# Variants of an antibody Fv against a bacterial 4,5-dioxygenase

Target, a bacterial 4,5-dioxygenase: MAINGFHAHVYFDEHTFSQAAALCQAAHQRFSIPMGHMHRKPVGPHPCWSCQLTLPRRLVGEVIPWLMASRNGLTVFVHGLSGDDLRDHTELVMWLGDSLPLDLSTFGLSP

Starting Fv, with heavy and light chains each numbered sequentially: VH: EVTLKESGPALVKPTQTLTLTCTFSGFSLSDDNYGVGWIRQPPGKALEWLANIYFLDFKSYNPSLKNRLTISKDTSKNQVVLTMTNMDPVDTATYYCARVDGKGISVWGQGTMVTVSS VL: DIQMTQSPSSLSASVGDRVTITCLASEDIMKYLAWYQQKPGKAPKLLIYAASKLQSGVPSRFSGSGSGTDYTLTISSLQPEDFATYYCQQYFRSSYTFGGGTKVEIK

Predicted starting complex, target first:
């Protein structure tokens, strides 16, 4: 399956919420890309609070370096969009910062 | 209940600056999940997006109009203000404010008709 | 800036007909596509978001589909209250753009 685009999930907590919101909104404005909801709870496979950015293939080469330079300590989980959610979150992954264990049970896997 | 209401002049002379205020309730721009946008519609014509403003005062503008538009907010009053400079008769339209979020444009105001004529 | 090409610009159909309206984006919008209904003299109303998700309170005869650049709104069985103009709109880029609209007239 071809990779049709990417999600970048900016991880945060109560203490880093404002920093994460500013990063996501800056990416949205700078690259004209979608910014998701600022989740104040773990959702889906994500082990902590998160906000999604949607990256088209044509912009990934600009957005990722900018995130590297701008994240200032925030963990960013990047994954491909292939149509296979499990593959997307296990094989097609990139971590900016330290990786974290994902909750893969949302894809029908037991821990 | 989410509501938005547009206010401003119904008539503006050519070259003048239009100032429109959106007063809303049922949500806040201190909530990082929402923004407020402006859309206009000339009589009998298609919808045209003008501008959005979000929680951290970050903004986006229609590129063809951005030299004429300024959007600002007063979060404590639940108000957003749009100014549009150098008005021309072709800018005659109904102007809507609306809530923007992850669904696009989720809730619309009733609109206010602005006529630009001598 | 993403161009949204909507077709047809108008159509006439009978109550009970299946109606299909199409929307083409000038680049991949990754399903960040909304459909709005506007009745004469009223503000638009959101029908479909994320290309295929039905907004709360919208009748199930409305559906959306598509991906990439090609999107479709379908009314499975047209009702008299569906007389309106329909607009597609991309919200993928921070600068939103609308299609030109489709006026649906009931015979």

All structures and changes in binding described here were predicted by computation, and none was confirmed by measurement.

1. The first edit, R to Q at light position 93 in CDR-L3, was neither favored nor disfavored by the calculation, so the starting design remained the baseline. The arginine had rested against target S32 and hydrogen-bonded to its backbone, whereas glutamine only grazed it. Light S94 also lost its hydrogen bonds to target S32, while heavy F55 gained contact with target F17. The arginine's contacts therefore appeared dispensable.

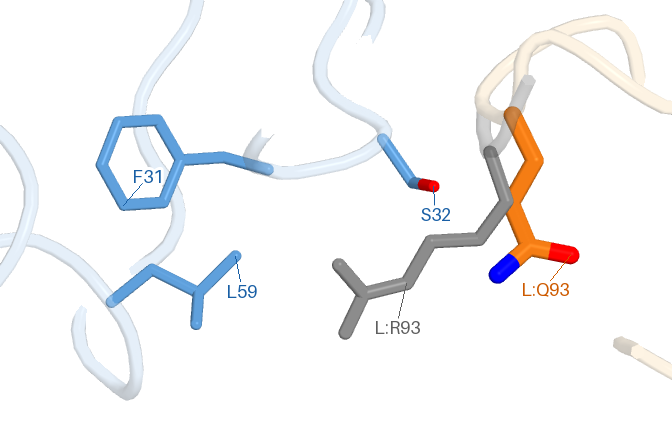
R to Q at light position 93 near target F31, S32 and L59, with the old side chain gray, the new one orange and target residues blue. The close-ups each come from a single predicted structure, whose polar contacts are dashed; the text counts only contacts that most of the models share.

2. Changing L to Q at heavy position 56 in CDR-H2 was disfavored, and leucine stayed. It had covered A21, A22 and Q25 on a target helix, but glutamine reached only Q25. Alanine side chains offer an amide no hydrogen-bonding partner, so this patch probably suited a nonpolar residue better.

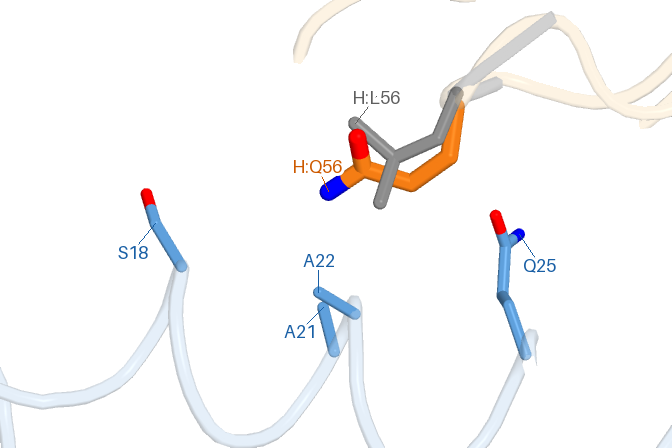
L to Q at heavy position 56, with target S18, A21, A22 and Q25.

3. This trial paired D to N at heavy position 32 in CDR-H1 with S to G at light position 94 in CDR-L3. The calculation strongly disfavored the pair, and neither edit was kept. Heavy D32 had made no consistent contact, while light S94 had touched target H28 and hydrogen-bonded to target S32. Losing the serine hydroxyl was a plausible cost, but the variant could not be placed reliably on the target and the edits were not separated.

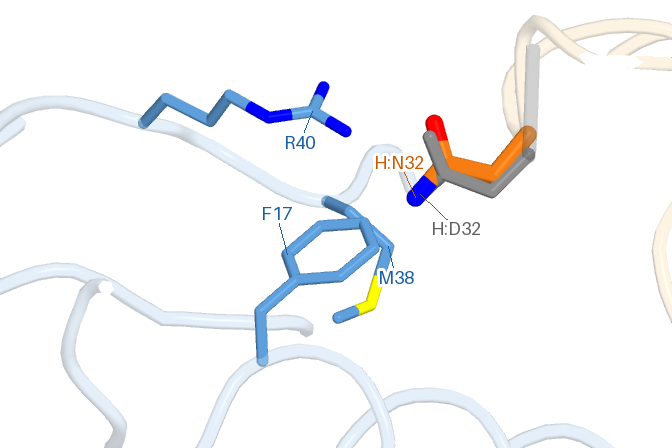
D to N at heavy position 32, laid onto the earlier design's pose, with target F17, M38 and R40.

4. On its own, S to Y at light position 94 was strongly disfavored and was dropped. Serine had fitted closely against target H28 and S32, and the tyrosine variant had no dependable binding geometry. Its contacts were thus unknown, although a bulky ring may simply have had too little room there.

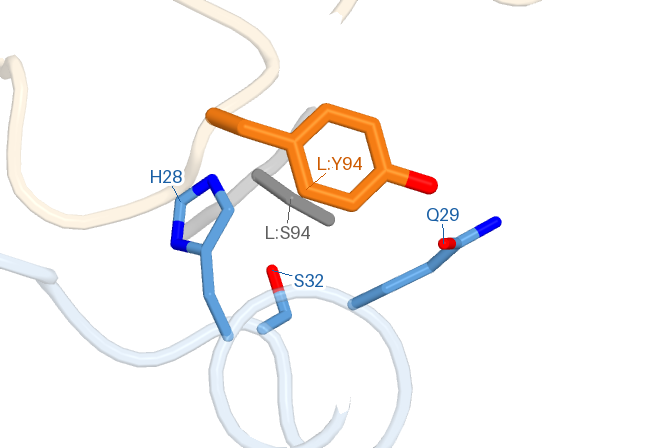
S to Y at light position 94, with target H28, Q29 and S32.

5. Y to T at heavy position 54 in CDR-H2, combined with M to V at light position 30 in CDR-L1, was heavily disfavored, leaving the baseline unchanged. The tyrosine had only brushed target H28, while the methionine had lain against T54 and P56 on a target strand. Short, branched replacements may have lacked the necessary reach, but the modelled complex was too uncertain to show which edit mattered.

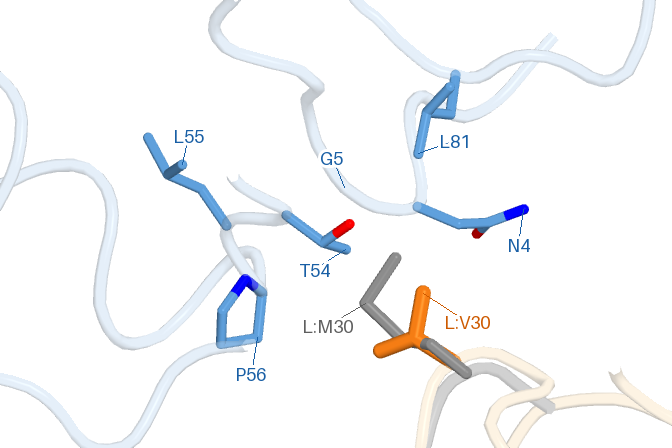
M to V at light position 30, with target residues including T54, L55 and P56.

6. With F to L at light position 92 in CDR-L3, the calculation showed no clear preference, and phenylalanine was retained. Leucine preserved the contacts with target P34 and P56, suggesting that these prolines did not require an aromatic partner. Elsewhere, heavy Y54 and F58 gained contact with target H28 and A26, respectively, while light S94 lost its hydrogen bonds to target S32.

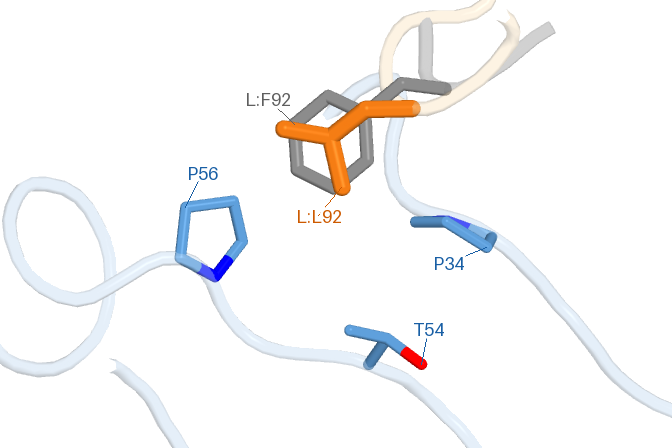
F to L at light position 92, with target P34, T54 and P56.

7. The edit E to A at light position 27 in CDR-L1 left predicted binding about the same and was not adopted. Glutamate had made only glancing contact with target R58, and alanine had no lasting partner. Despite their opposite charges, the glutamate and arginine seemed to contribute little as a pair in this baseline.

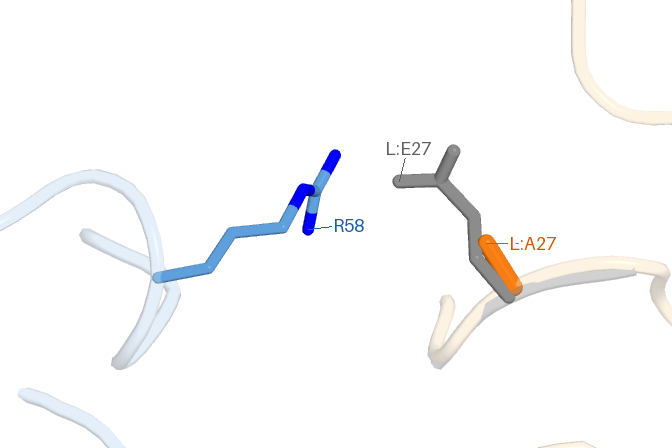
E to A at light position 27, with target R58.

8. L to F at heavy position 56 came together with S to T at light position 94. The calculation favored this variant, which became the baseline. Phenylalanine kept the contacts with target A21 and Q25 and exchanged A22 for M35. Threonine preserved serine's contacts with target H28 and S32, including the hydrogen bonds. Each edit added nonpolar surface while conserving the character of the old side chain, which may have improved the fit, but neither could be credited alone.

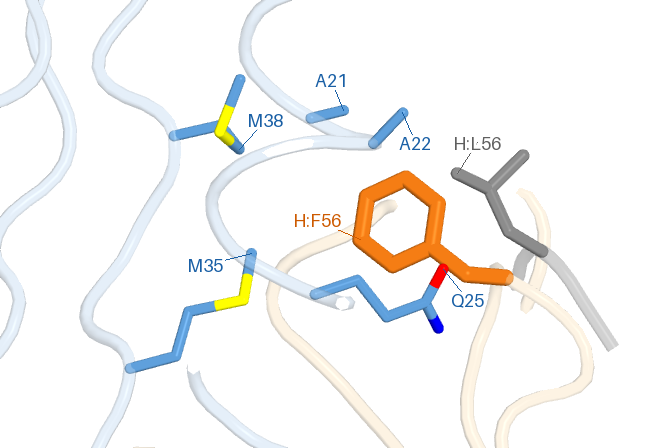
L to F at heavy position 56, with target A21, A22, Q25, M35 and M38.

9. In CDR-H1, D to E at heavy position 32 and N to F at heavy position 33 were jointly disfavored and set aside. The longer glutamate reached target F17 and formed a salt bridge with target R40. Phenylalanine stayed against target H37 but could not reproduce asparagine's hydrogen bond to it. That polar loss may have outweighed the new contacts, though the glutamate could also have carried a cost.

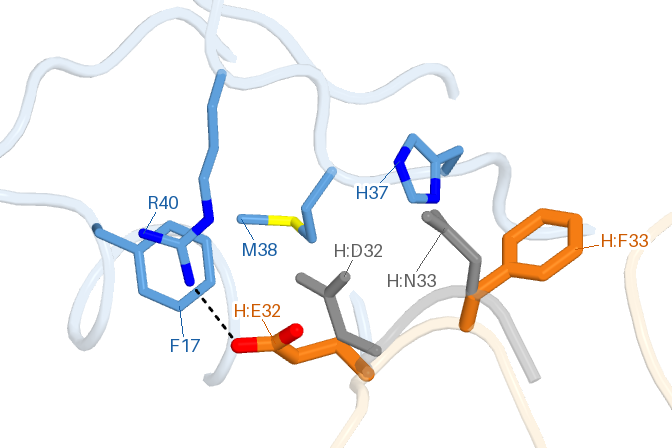
D to E at heavy position 32 and N to F at heavy position 33, with target F17, H37, M38 and R40.

10. Pairing F to P at heavy position 58 in CDR-H2 with D to T at light position 28 in CDR-L1 was strongly disfavored, so the baseline stood. The phenylalanine had spanned target Q25, H28 and Q29 along the helix, whereas proline met only Q29. The light edit removed a marginal contact with target R58. Losing the ring and constraining the heavy backbone seemed the likelier cause, although the trial did not isolate it.

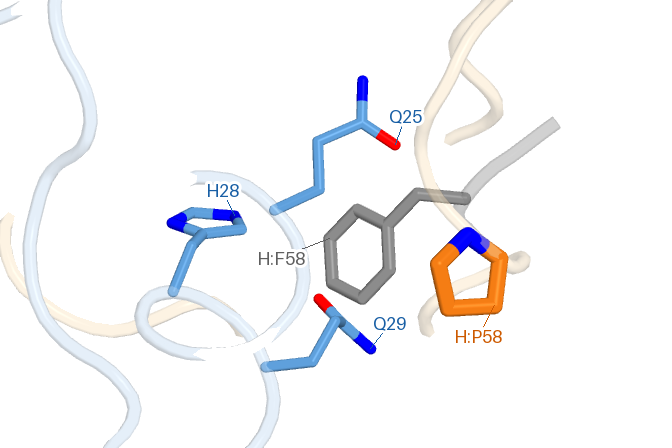
F to P at heavy position 58, with target Q25, H28 and Q29.

11. G to E at heavy position 102 in CDR-H3 and R to E at light position 93 were together favored by the calculation, and both entered the baseline. Heavy E102 lay against target H37, where glycine had made no stable contact. Light E93 gave up the arginine's hydrogen bonds to the backbone of target F31 and S32, but the edit also removed a positive charge near target R58, which light E27 and D28 now engaged. Both the added contact and the charge reversal could have helped, though merely removing the charge had made little difference in trial 1.

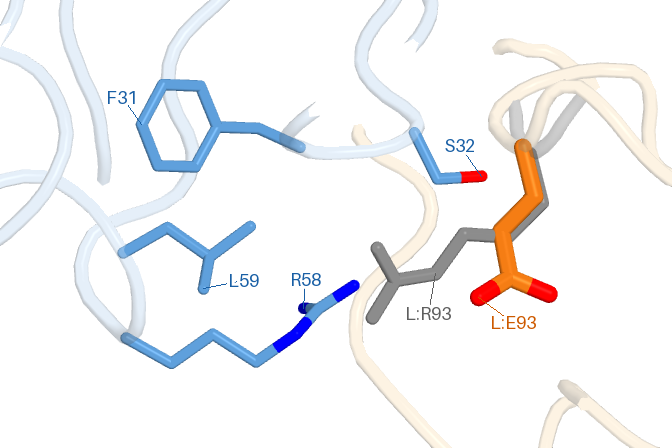
R to E at light position 93, with target F31, S32, R58 and L59.

12. Next came F to S at heavy position 58 with E to N at light position 93, a combination that was disfavored and discarded. Serine hydrogen-bonded to target Q25 but abandoned the ring's contacts with target H28 and Q29. Asparagine settled against target S32, while light E27 and D28 lost contacts with target R58. The new polar contact apparently did not repay the loss of aromatic surface, negative charge or both.

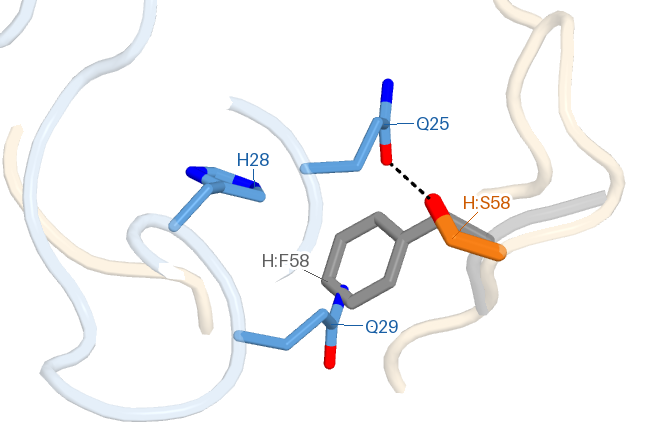
F to S at heavy position 58, with target Q25, H28 and Q29.

13. A single edit, D to P at heavy position 32, was favored and carried forward. In the preceding baseline, aspartate had touched target M38 and formed a salt bridge with target R40. Proline instead sat against F17 and A21 on the target helix. Neighboring heavy N33 shifted its hydrogen bond from target H37 to the backbone of target M38, and heavy F56 gained contact with target A22. A compact nonpolar ring, perhaps also steadying the loop, seemed more useful here than the salt bridge.

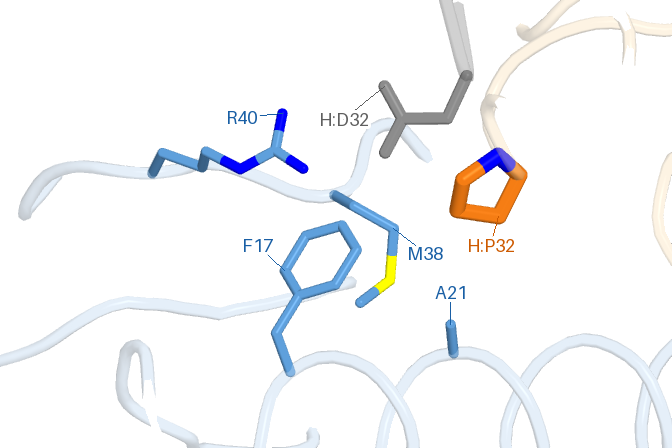
D to P at heavy position 32, with target F17, A21, M38 and R40.

14. When N to R at heavy position 33 accompanied T to S at light position 94, the calculation strongly disfavored the result, and neither was retained. Arginine still touched target H37 but lost asparagine's contact with target M38 and the bond to its backbone. Heavy P32 and F56 also lost contact with target A21 and A22, respectively. Light S94 kept a hydrogen bond to target S32 but lacked the one made by threonine's backbone. Since serine had served in earlier baselines, the long arginine was the more likely source of disruption.

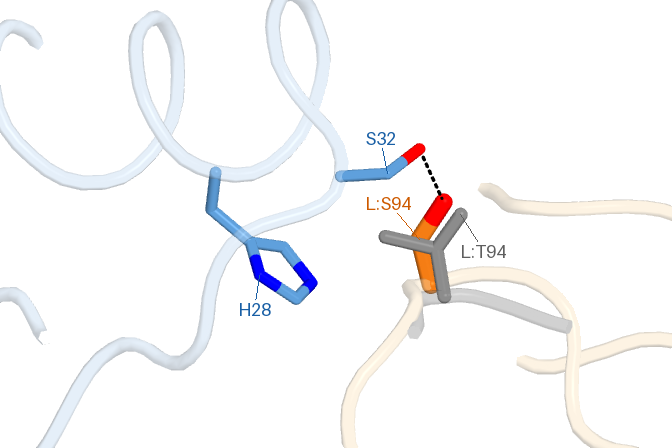
T to S at light position 94, with target H28 and S32.

15. F to V at light position 92 came out about even with the baseline, which stayed in place. The smaller valine held on to target P34 but no longer reached target P56, while light E93 gained a salt bridge with target R58. These changes may have offset each other. As with leucine, the position tolerated a smaller hydrophobic side chain.

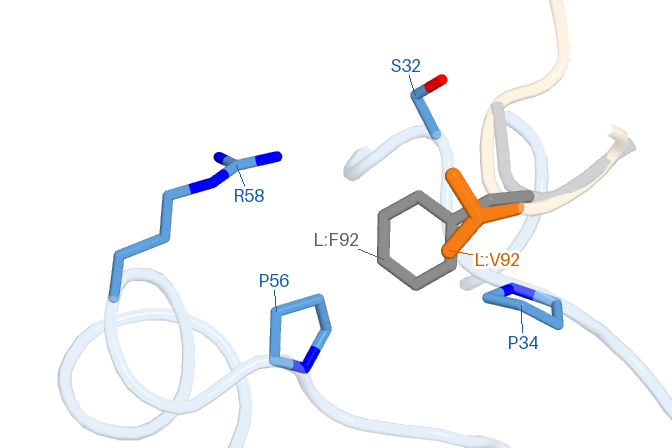
F to V at light position 92, with target S32, P34, P56 and R58.

16. Y to I at heavy position 54 plus F to P at light position 92 was disfavored by a wide margin and went no further. Isoleucine maintained tyrosine's contact with target Q25. Proline touched target P34 but not P56, just as the tolerated valine had, so that loss alone hardly explained the outcome. Light T94 also lost its backbone hydrogen bond to target S32, suggesting that proline altered CDR-L3. However, heavy Y54 had been replaced in trial 5 as well, and it may have mattered more than its contacts implied.

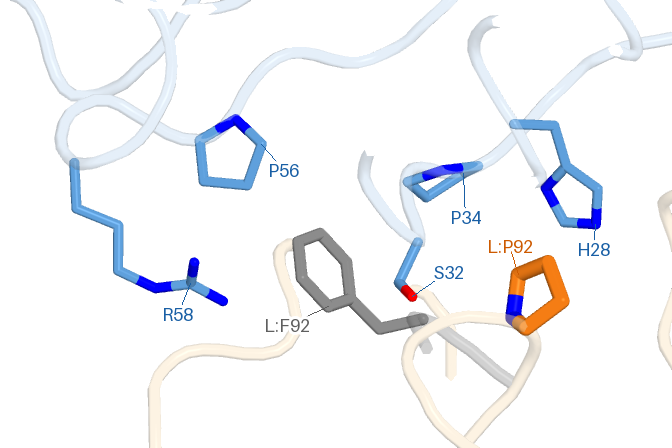
F to P at light position 92, with target H28, S32, P34, P56 and R58.

17. The edits N to D at heavy position 33 and E to P at light position 93 were strongly disfavored as a pair, and the baseline held. Aspartate hydrogen-bonded to target H37 and the backbone of target M38. Proline met target H28, S32, I33 and P34, where glutamate had scarcely reached S32. Yet light T94 lost its hydrogen bonds to target S32, and heavy E102 lost contact with target H37. Disturbing these neighbors may have cost more than the broader contact supplied.

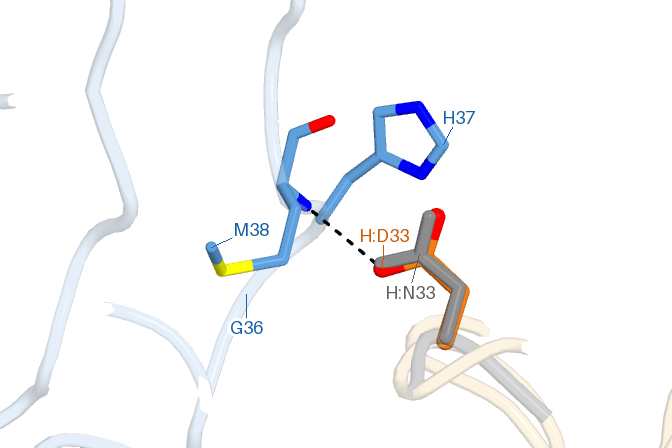
N to D at heavy position 33, with target G36, H37 and M38.

18. For M to Y at light position 30, the calculation was essentially indifferent, and methionine remained. It had lain along target T54, L55 and P56. Tyrosine kept the P56 contact, reached target N4 and hydrogen-bonded to the backbone of target N4 and R57, while light D28 also bonded to target N4. Trading contact along the strand for these polar interactions appeared to be an even exchange.

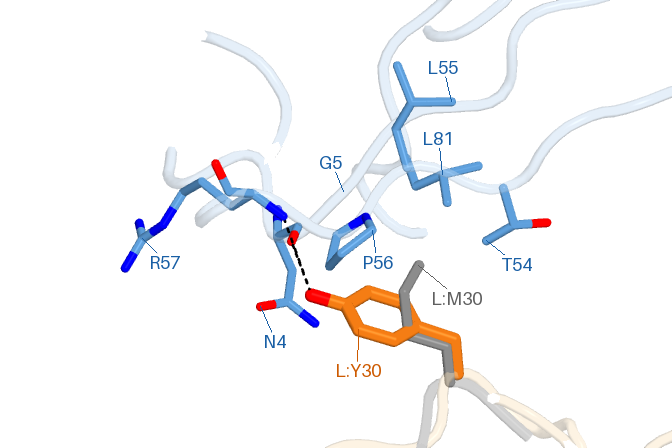
M to Y at light position 30, with target residues including N4, T54, L55, P56 and R57.

The best design overall was the baseline established in trial 13, which the calculation strongly favored over the start. It carried D to P at heavy position 32, L to F at heavy position 56, G to E at heavy position 102, R to E at light position 93 and S to T at light position 94.

Final sequence: VH: EVTLKESGPALVKPTQTLTLTCTFSGFSLSDPNYGVGWIRQPPGKALEWLANIYFFDFKSYNPSLKNRLTISKDTSKNQVVLTMTNMDPVDTATYYCARVDEKGISVWGQGTMVTVSS VL: DIQMTQSPSSLSASVGDRVTITCLASEDIMKYLAWYQQKPGKAPKLLIYAASKLQSGVPSRFSGSGSGTDYTLTISSLQPEDFATYYCQQYFETSYTFGGGTKVEIK

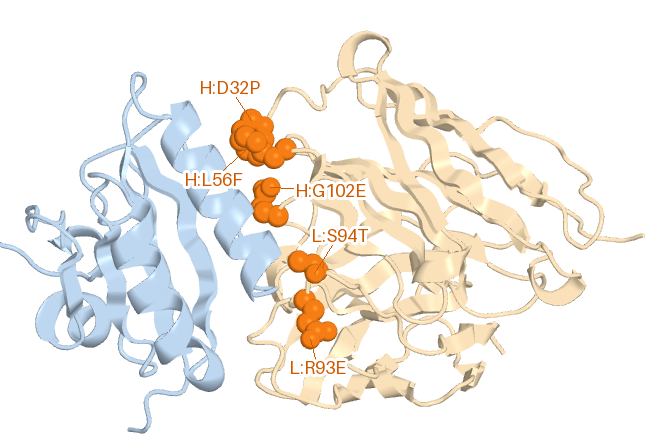
The whole final complex, with the target pale blue, the binder pale orange and side chains that differ from the start shown as orange spheres.

In the confidently modelled final complex, nonpolar and aromatic side chains covered the target helix. Heavy P32 met target F17 and A21, heavy F56 met A21, A22 and Q25, heavy Y54 met Q25, and heavy F58 met H28 and Q29. Along the adjoining target loop, the predictions favored designs with small hydrogen-bonding residues: heavy N33 at the backbone of target M38 and light T94 at target S32. Heavy E102, beside target G36 and H37, was favored jointly with light E93.

Around target P34 and the strand from T54 to P56, light M30, Y32 and F92 supplied the contact surface. There was some latitude here, since tyrosine at light position 30 and leucine or valine at light position 92 were tolerated.

The predictions argued against glutamine at heavy position 56 and tyrosine at light position 94. Less directly, paired edits argued against shrinking heavy Y54 or F58, replacing heavy N33, putting glycine at light position 94, or introducing proline at light position 92 or 93. Overall, they favored covering the helix with nonpolar surface while preserving the hydrogen bonds to the target loop.